Q: What is the target, and what is the starting design?

A: The target is a thioredoxin-like fold domain-containing protein from an Actinomycetota bacterium: MTKMEILHMPGCSCCNQAIGYAENLKKEFDLEVETIDMTKNPEVVDKYNIRTSPGIVINGKLVSIGETTEQDMRKLLQEEQSK

The starting binder is a nanobody: QVQLQESGGGLVQAGGSLRLSCAASGTSISDYPMGWYRQAPGKEREFVATIDTDGSTDYADSVKGRFTISRDNAKNTVYLQMNSLKPEDTAVYYCAVLNTEGPELFYWGQGTQVTVSS

This is the structural model for those sequences.
Amino acid sequence: MTKMEILHMPGCSCCNQAIGYAENLKKEFDLEVETIDMTKNPEVVDKYNIRTSPGIVINGKLVSIGETTEQDMRKLLQEEQSK
Amino acid sequence: QVQLQESGGGLVQAGGSLRLSCAASGTSISDYPMGWYRQAPGKEREFVATIDTDGSTDYADSVKGRFTISRDNAKNTVYLQMNSLKPEDTAVYYCAVLNTEGPELFYWGQGTQVTVSS
């Protein structure tokens, strides 16, 4: 089971896109997705030193920040599973 | 350049009240969610309250019913009314502009100390 955390903020359209991509990718990967509102959890902002949204954390490692695509997320998951 | 100046902190007896103010310049707060956060010594900064652009609010469970966030867009100022204060509320309180389009997710104020004595 690959664990993904999406670090997001309310009103962020790129964040909503990333969440939608992650839900689609659950059909292709053994994937658990959690969304974390950074406005309610400022400690994660400090932990990852993140400066923009969304942040994508896979198995505890920040692997992407900012606007992304479903294809880029798929690539990141494929790379993680090939380990 | 966004600047935030908190005021209204100080020493207060348990059960007392304080009103914090956060005056903003360099941006119109009407365009962004605003928030109050706090940090006690040796602890991580934690969420206290947020107010969205449409006026909807949210609060940490530990302060619900005691604290009220509000905004006055005409004065470009955000407030935190703190009632029924407890020693556990002792912290530096920070105002923040949230979800910005700049190089930072949050713009923080310098903080104001609130100390609640038993």

Numbering is sequential along each chain. All structures and outcomes here are computed predictions, and real binding may differ.

Q: How does the nanobody sit?

A: Its CDR3 loop lies across the target's Met9, Met38, Thr39, Val45 and the stretch from Ile50 to Ser53. In the framework, Tyr37 hydrogen-bonds to the backbone of target Thr39, Phe47 rests against target Lys40, and Glu44 sits near the like charge of target Glu43. CDR2 adds a salt bridge to target Lys40. This design is the first baseline, and only an improvement replaces it.

Q: Binder Leu98, in CDR3, rests against target Thr39. Does Leu98Ile undermine what the baseline does well?

A: No, it is predicted to keep pace. Isoleucine holds the same contact, so a similarly sized hydrophobic side chain seems to serve equally well.

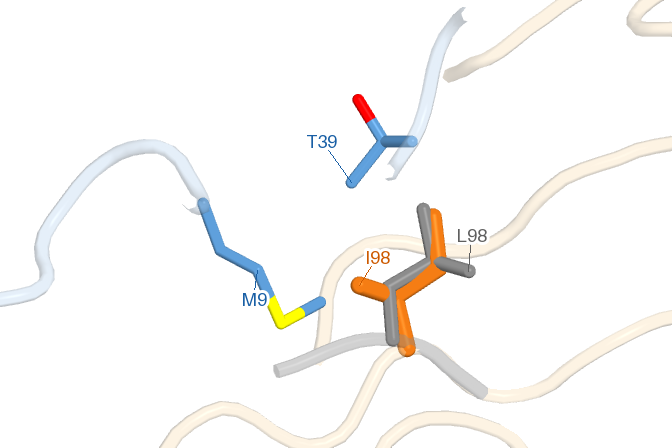
Leu98Ile near target Met9 and Thr39, with the old side chain gray, the new one orange and target residues blue. Only one of the repeated predictions is pictured each time, with dashes for its possible hydrogen bonds; a bond that most other predictions lack is treated as absent in the text.

Q: Binder Asn99 only grazes target Met9. Does Asn99Ser make a better or a worse binder?

A: Neither; the prediction stays comparable. Serine grazes target Met9 too, suggesting that this side chain contributes little.

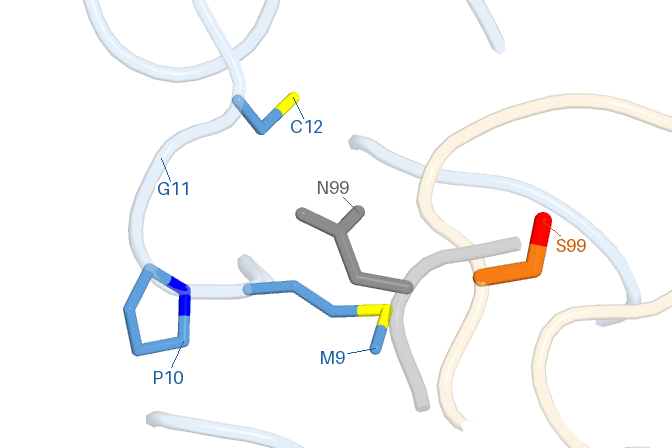
Asn99Ser beside target Met9, Pro10, Gly11 and Cys12.

Q: Returning to binder Leu98 and its contact with target Thr39, how does Leu98Arg bind compared with the baseline?

A: More weakly, by prediction, and the binder cannot be placed with confidence. A long, charged side chain probably fits poorly where leucine and isoleucine both work.

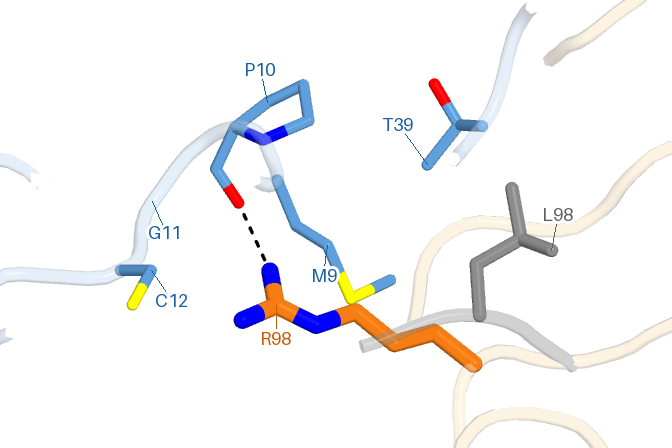
Leu98Arg with target Met9, Pro10, Gly11, Cys12 and Thr39.

Q: Binder Asp58 in CDR2 forms a salt bridge with target Lys40, and binder Glu104 forms one with target Arg51. Does Asp58Thr + Glu104Arg undermine the baseline?

A: Yes, it is predicted to be far worse, with no reliable pose. Both acids are gone and a positive charge could now face target Arg51, which may explain the loss, though the two changes cannot be separated.

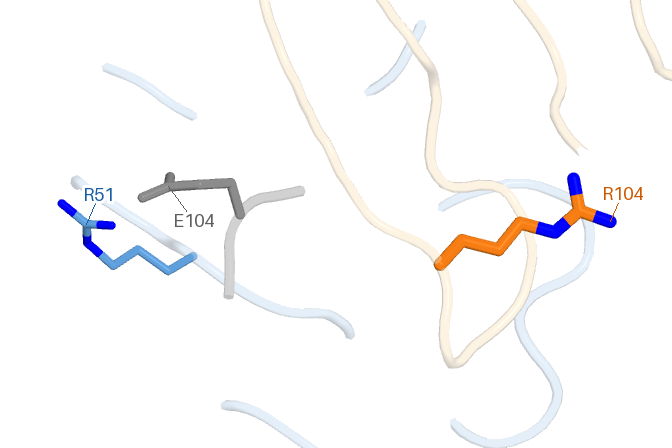
Glu104Arg near target Arg51, with the variant laid onto the earlier design's pose.

Q: Binder Phe106 leans on target Val45. Is Phe106Val better or worse?

A: Worse in the prediction, and the pose becomes uncertain. Valine is hydrophobic but may be too short to fill the ring's space.

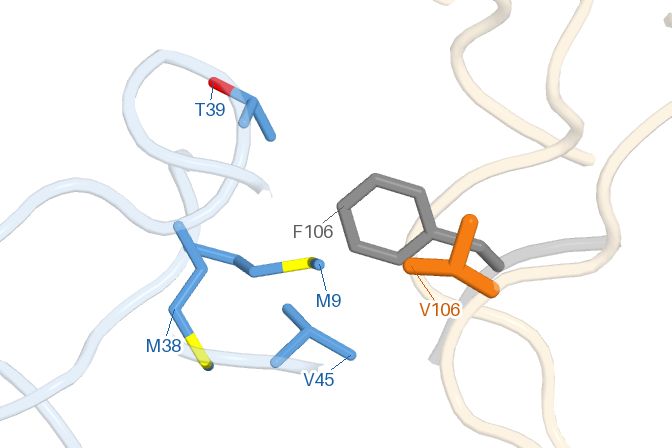
Phe106Val among target Met9, Met38, Thr39 and Val45.

Q: How does Phe106Ala, at that same contact with target Val45, compare with the baseline?

A: It is expected to bind more weakly, again without a dependable pose. A lone methyl group presumably leaves the hydrophobic patch uncovered.

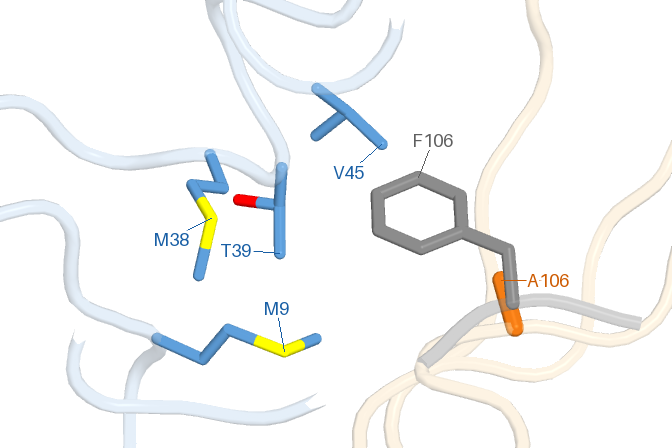
Phe106Ala among target Met9, Met38, Thr39 and Val45.

Q: Binder Thr100, in CDR3, has no lasting contact with the target. Does Thr100Pro undermine the baseline?

A: No, it is predicted to build on it, and becomes the new baseline. Proline nestles against target Met9, Gly11 and Cys12, while binder Glu101 gains a hydrogen bond to the backbone of target Ser13. The ring probably both supplies a nonpolar surface and steadies CDR3.

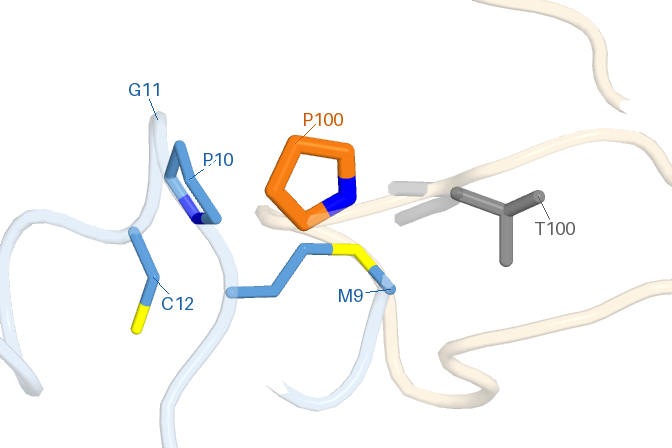
Thr100Pro against target Met9, Pro10, Gly11 and Cys12, with the old binder laid onto the new pose.

Q: Binder Glu101 now bonds to the backbone of target Ser13. Is Glu101Ala better or worse?

A: Worse, according to the model. Alanine cannot make that hydrogen bond and merely brushes target Thr52, so the lost bond is the likely cost.

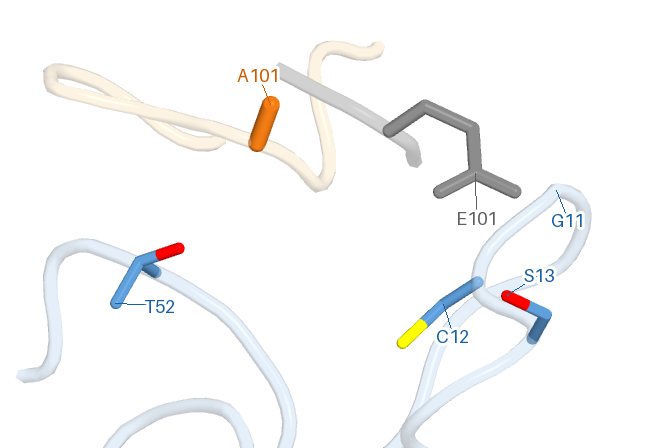
Glu101Ala with target Gly11, Cys12, Ser13 and Thr52.

Q: Binder Pro100 meets target Met9, Gly11 and Cys12, and binder Phe106 now touches target Met9 as well as Val45. How does Pro100Ser + Phe106Met bind?

A: More weakly than the baseline, as modelled. Serine keeps only target Met9 of those contacts and adds a backbone hydrogen bond to target Ser53. Methionine touches target Thr39 and Val45 but leaves Met9. Replacing two rings with more flexible residues may loosen the fit, though neither change is isolated.

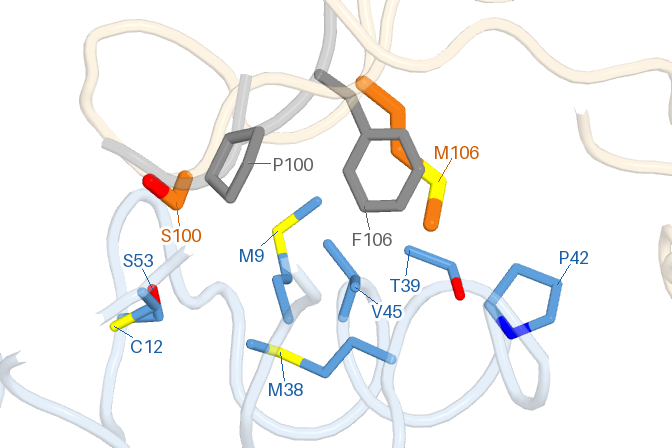
Pro100Ser + Phe106Met with target Met9, Cys12, Met38, Thr39, Pro42, Val45 and Ser53.

Q: Binder Leu105 lies against target Met9, Met38, Arg51, Thr52 and Ser53, and its backbone bonds to that of Arg51. With Pro100 on the target's Met9 loop, does Pro100Ser + Leu105Ser undermine the baseline?

A: No, it is predicted to keep pace. Ser100 touches target Met9 and Cys12 and bonds to the backbone of Gly11. Ser105 covers less surface but keeps the backbone bond. Binder Glu101 loses its hydrogen bond and Glu104 its salt bridge, while binder Arg45 pairs with target Asp46 and binder Pro103 bonds to target Thr52. Gains and losses apparently balance, and the baseline stays.

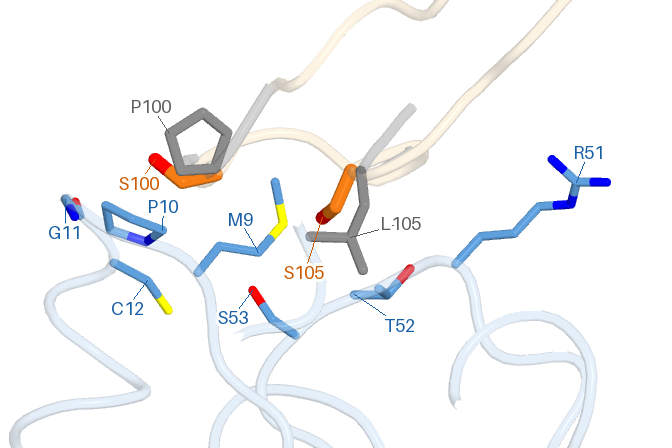
Leu105Ser + Pro100Ser with target Met9 to Cys12 and Arg51 to Ser53.

Q: Binder Leu105 lies along target Arg51 to Ser53, and Phe106 covers target Met9 and Val45. Is Leu105Phe + Phe106Leu better or worse?

A: The prediction is worse, and the pose shifts. Phe105 moves to target Thr39, Pro42 and Val45, giving up the backbone bond, while Leu106 finds no stable partner. Binder Pro103 now meets target Met38, Arg51 and Thr52, but binder Pro100 and Asp58 lose packing. The loop may be sliding to bring its ring back to target Val45.

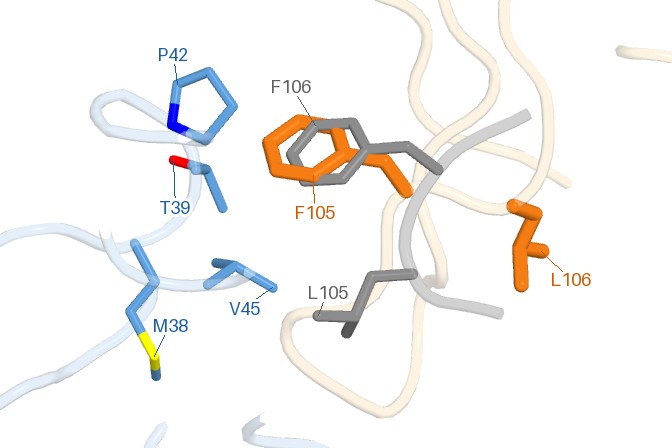
Leu105Phe + Phe106Leu with target Met38, Thr39, Pro42 and Val45, the old binder laid onto the new pose.

Q: How does Phe106Leu bind on its own, replacing the ring on target Met9 and Val45?

A: It is computed to bind more weakly than the baseline. Leucine only skims target Val45, so hydrophobicity seems insufficient without the ring's reach and flat shape.

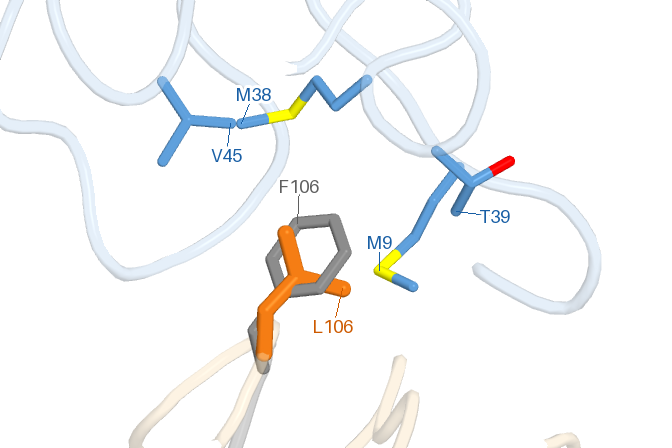
Phe106Leu among target Met9, Met38, Thr39 and Val45.

Q: Binder Gly102, in CDR3, lightly brushes target Thr52, and Phe106 spans target Met9 and Val45. Does Gly102Leu + Phe106Asn undermine the baseline?

A: Yes, the predicted loss is large. Neither new residue keeps a steady contact, and the bonds from binder Glu101 to target Ser13 and binder Glu104 to target Arg51 disappear. A polar amide probably suits the hydrophobic patch poorly, and the loop may also be distorted.

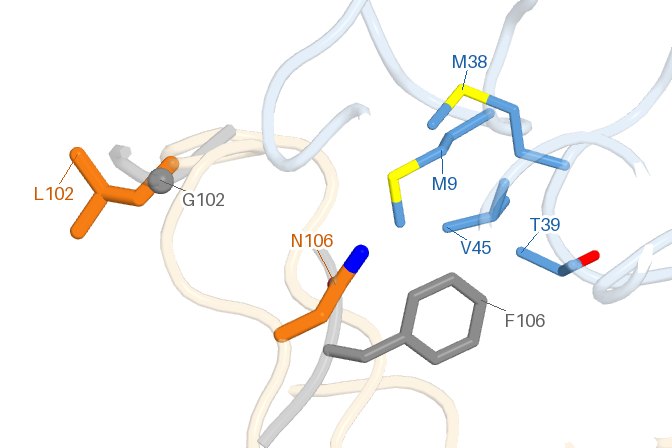
Phe106Asn + Gly102Leu with target Met9, Met38, Thr39 and Val45.

Q: Is Gly102Leu alone, at that light contact with target Thr52, better or worse?

A: It is predicted to be worse, though less so than the pair, implying that Phe106Asn adds its own cost. Leucine holds no contact. Binder Arg45 gains a salt bridge to target Asp46, but binder Pro100, Glu101 and Phe106 lose target Gly11, Ser13 and Met9, respectively. Glycine may permit a turn that positions its neighbors.

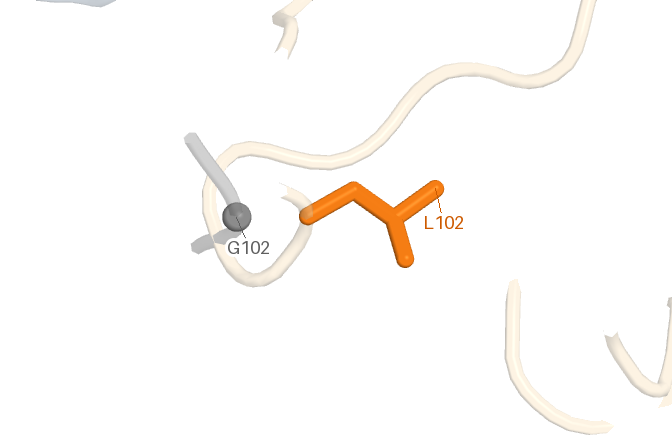
Gly102Leu, with no target residue close enough to be drawn.

Q: Binder Glu104 pairs with target Arg51, and Leu105 touches target Met9, Met38 and Arg51 to Ser53. How does Glu104Asp + Leu105Asn bind?

A: Far more tightly in the prediction, so it becomes the baseline, with Pro100 retained. Aspartate preserves the salt bridge. Asparagine touches target Met9, Thr52 and Ser53, keeps the backbone bond to Arg51, and adds hydrogen bonds to both the backbone and side chain of Ser53. Binder Arg45 engages target Pro42 and Asp46, and binder Pro100 reaches target Pro10. An amide plausibly satisfies polar groups that leucine can only cover, but the credit belongs to the pair.

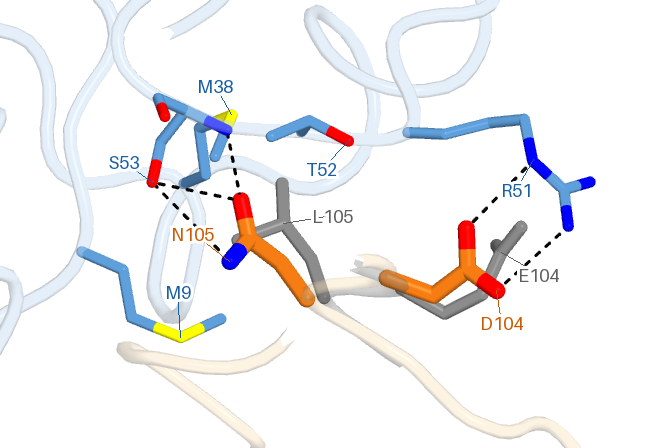
Leu105Asn + Glu104Asp with target Met9, Met38, Arg51, Thr52 and Ser53.

Q: Binder Pro100 now spans target Met9 to Cys12, and Phe106 touches target Met9, Met38 and Val45. Does Pro100Val + Phe106Val undermine the baseline?

A: Yes, it is expected to be far worse. Val100 loses steady contact and Val106 keeps only target Met9. Binder Asn99 gains a bond to the backbone of target Pro10, but this apparently cannot offset the lost packing.

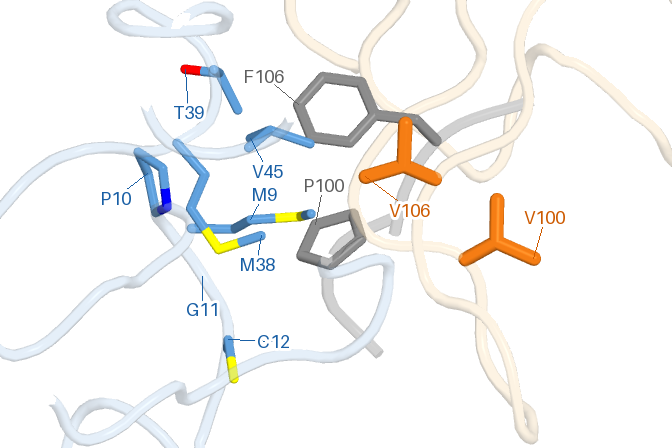
Phe106Val + Pro100Val with target Met9 to Cys12, Met38, Thr39 and Val45.

Q: At that patch of target Met9, Met38 and Val45, does Phe106Trp make a better or a worse binder?

A: A far worse one, by prediction. Tryptophan touches the same residues, and the only contact lost is binder Pro100 with target Pro10. The contacts do not explain so large a drop; the bigger ring may crowd the site.

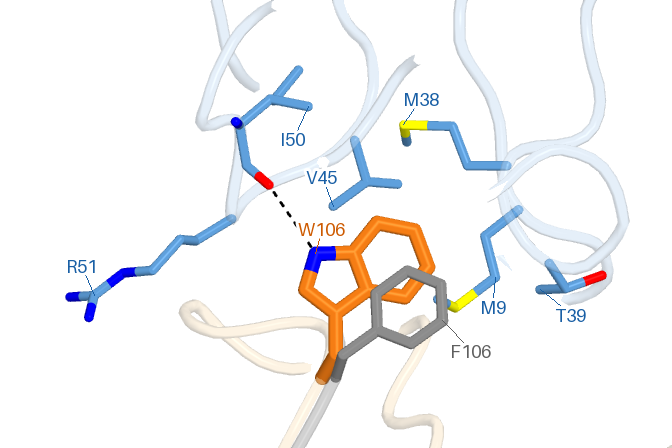
Phe106Trp with target Met9, Met38, Thr39, Val45, Ile50 and Arg51.

Q: Binder Asn105 touches target Met9 and Thr52 and hydrogen-bonds with target Arg51 and Ser53. How does Asn105Arg bind?

A: It is predicted to bind more weakly than the baseline. Arginine keeps most contacts but trades the bond to the side chain of target Ser53 for one to Thr52. Binder Phe106 and Trp108 gain contacts with target Arg51 and Val45, respectively, while binder Pro100 leaves target Met9 and Pro10, and binder Pro103 loses its bond to target Thr52. The longer side chain probably displaces the loop.

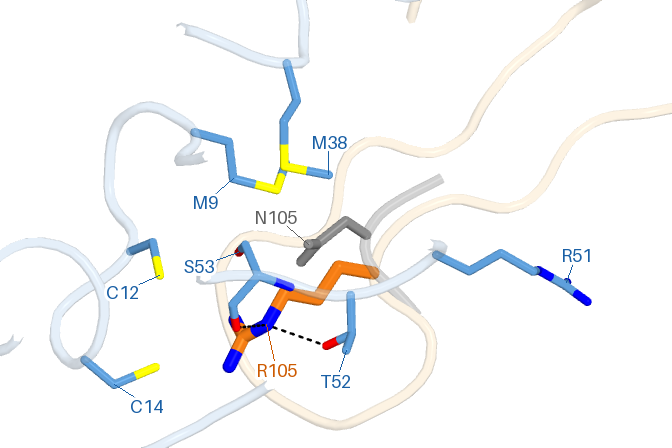
Asn105Arg with target Met9, Cys12, Cys14, Met38, Arg51, Thr52 and Ser53.

Q: Which design is best overall?

A: The one carrying Thr100Pro + Glu104Asp + Leu105Asn, predicted to be far better than the start and to have a confident interface: QVQLQESGGGLVQAGGSLRLSCAASGTSISDYPMGWYRQAPGKEREFVATIDTDGSTDYADSVKGRFTISRDNAKNTVYLQMNSLKPEDTAVYYCAVLNPEGPDNFYWGQGTQVTVSS

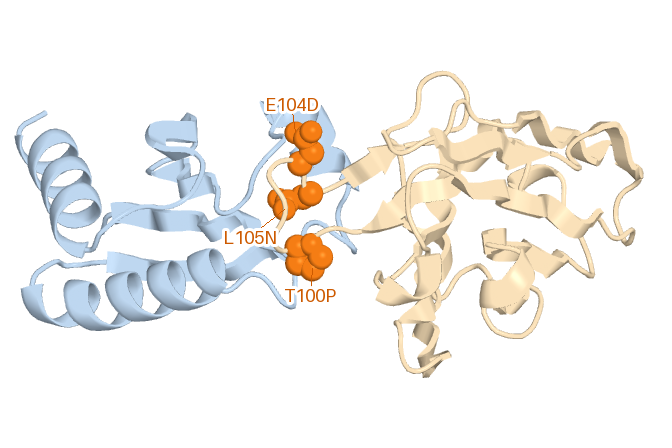
The final complex, with the target pale blue, the binder pale orange and side chains that differ from the start as orange spheres.

Q: What does this target want from a binder?

A: The predictions favor a CDR3 that matches neighboring hydrophobic and polar surfaces. Binder position 106 wants phenylalanine against target Met9, Met38 and Val45; every variant replacing it, whether smaller, larger or polar, fares worse. Position 105 suits a compact hydrogen-bonding residue, with asparagine at target Ser53 alongside Asp104 at target Arg51 as the best combination. Proline at 100 fits target Met9 to Cys12, although serine is tolerated together with Ser105.

The predictions also favor keeping Glu101, Gly102 and leucine or isoleucine at 98, while 99 accepts asparagine or serine. Outside CDR3, binder Tyr37, Phe47, Asp58 and Arg45 support the pose along target Thr39, Lys40, Pro42 and Asp46. They argue against arginine at 98 or 105, a bulky residue at 102, and giving up the acids at 58 and 104 together.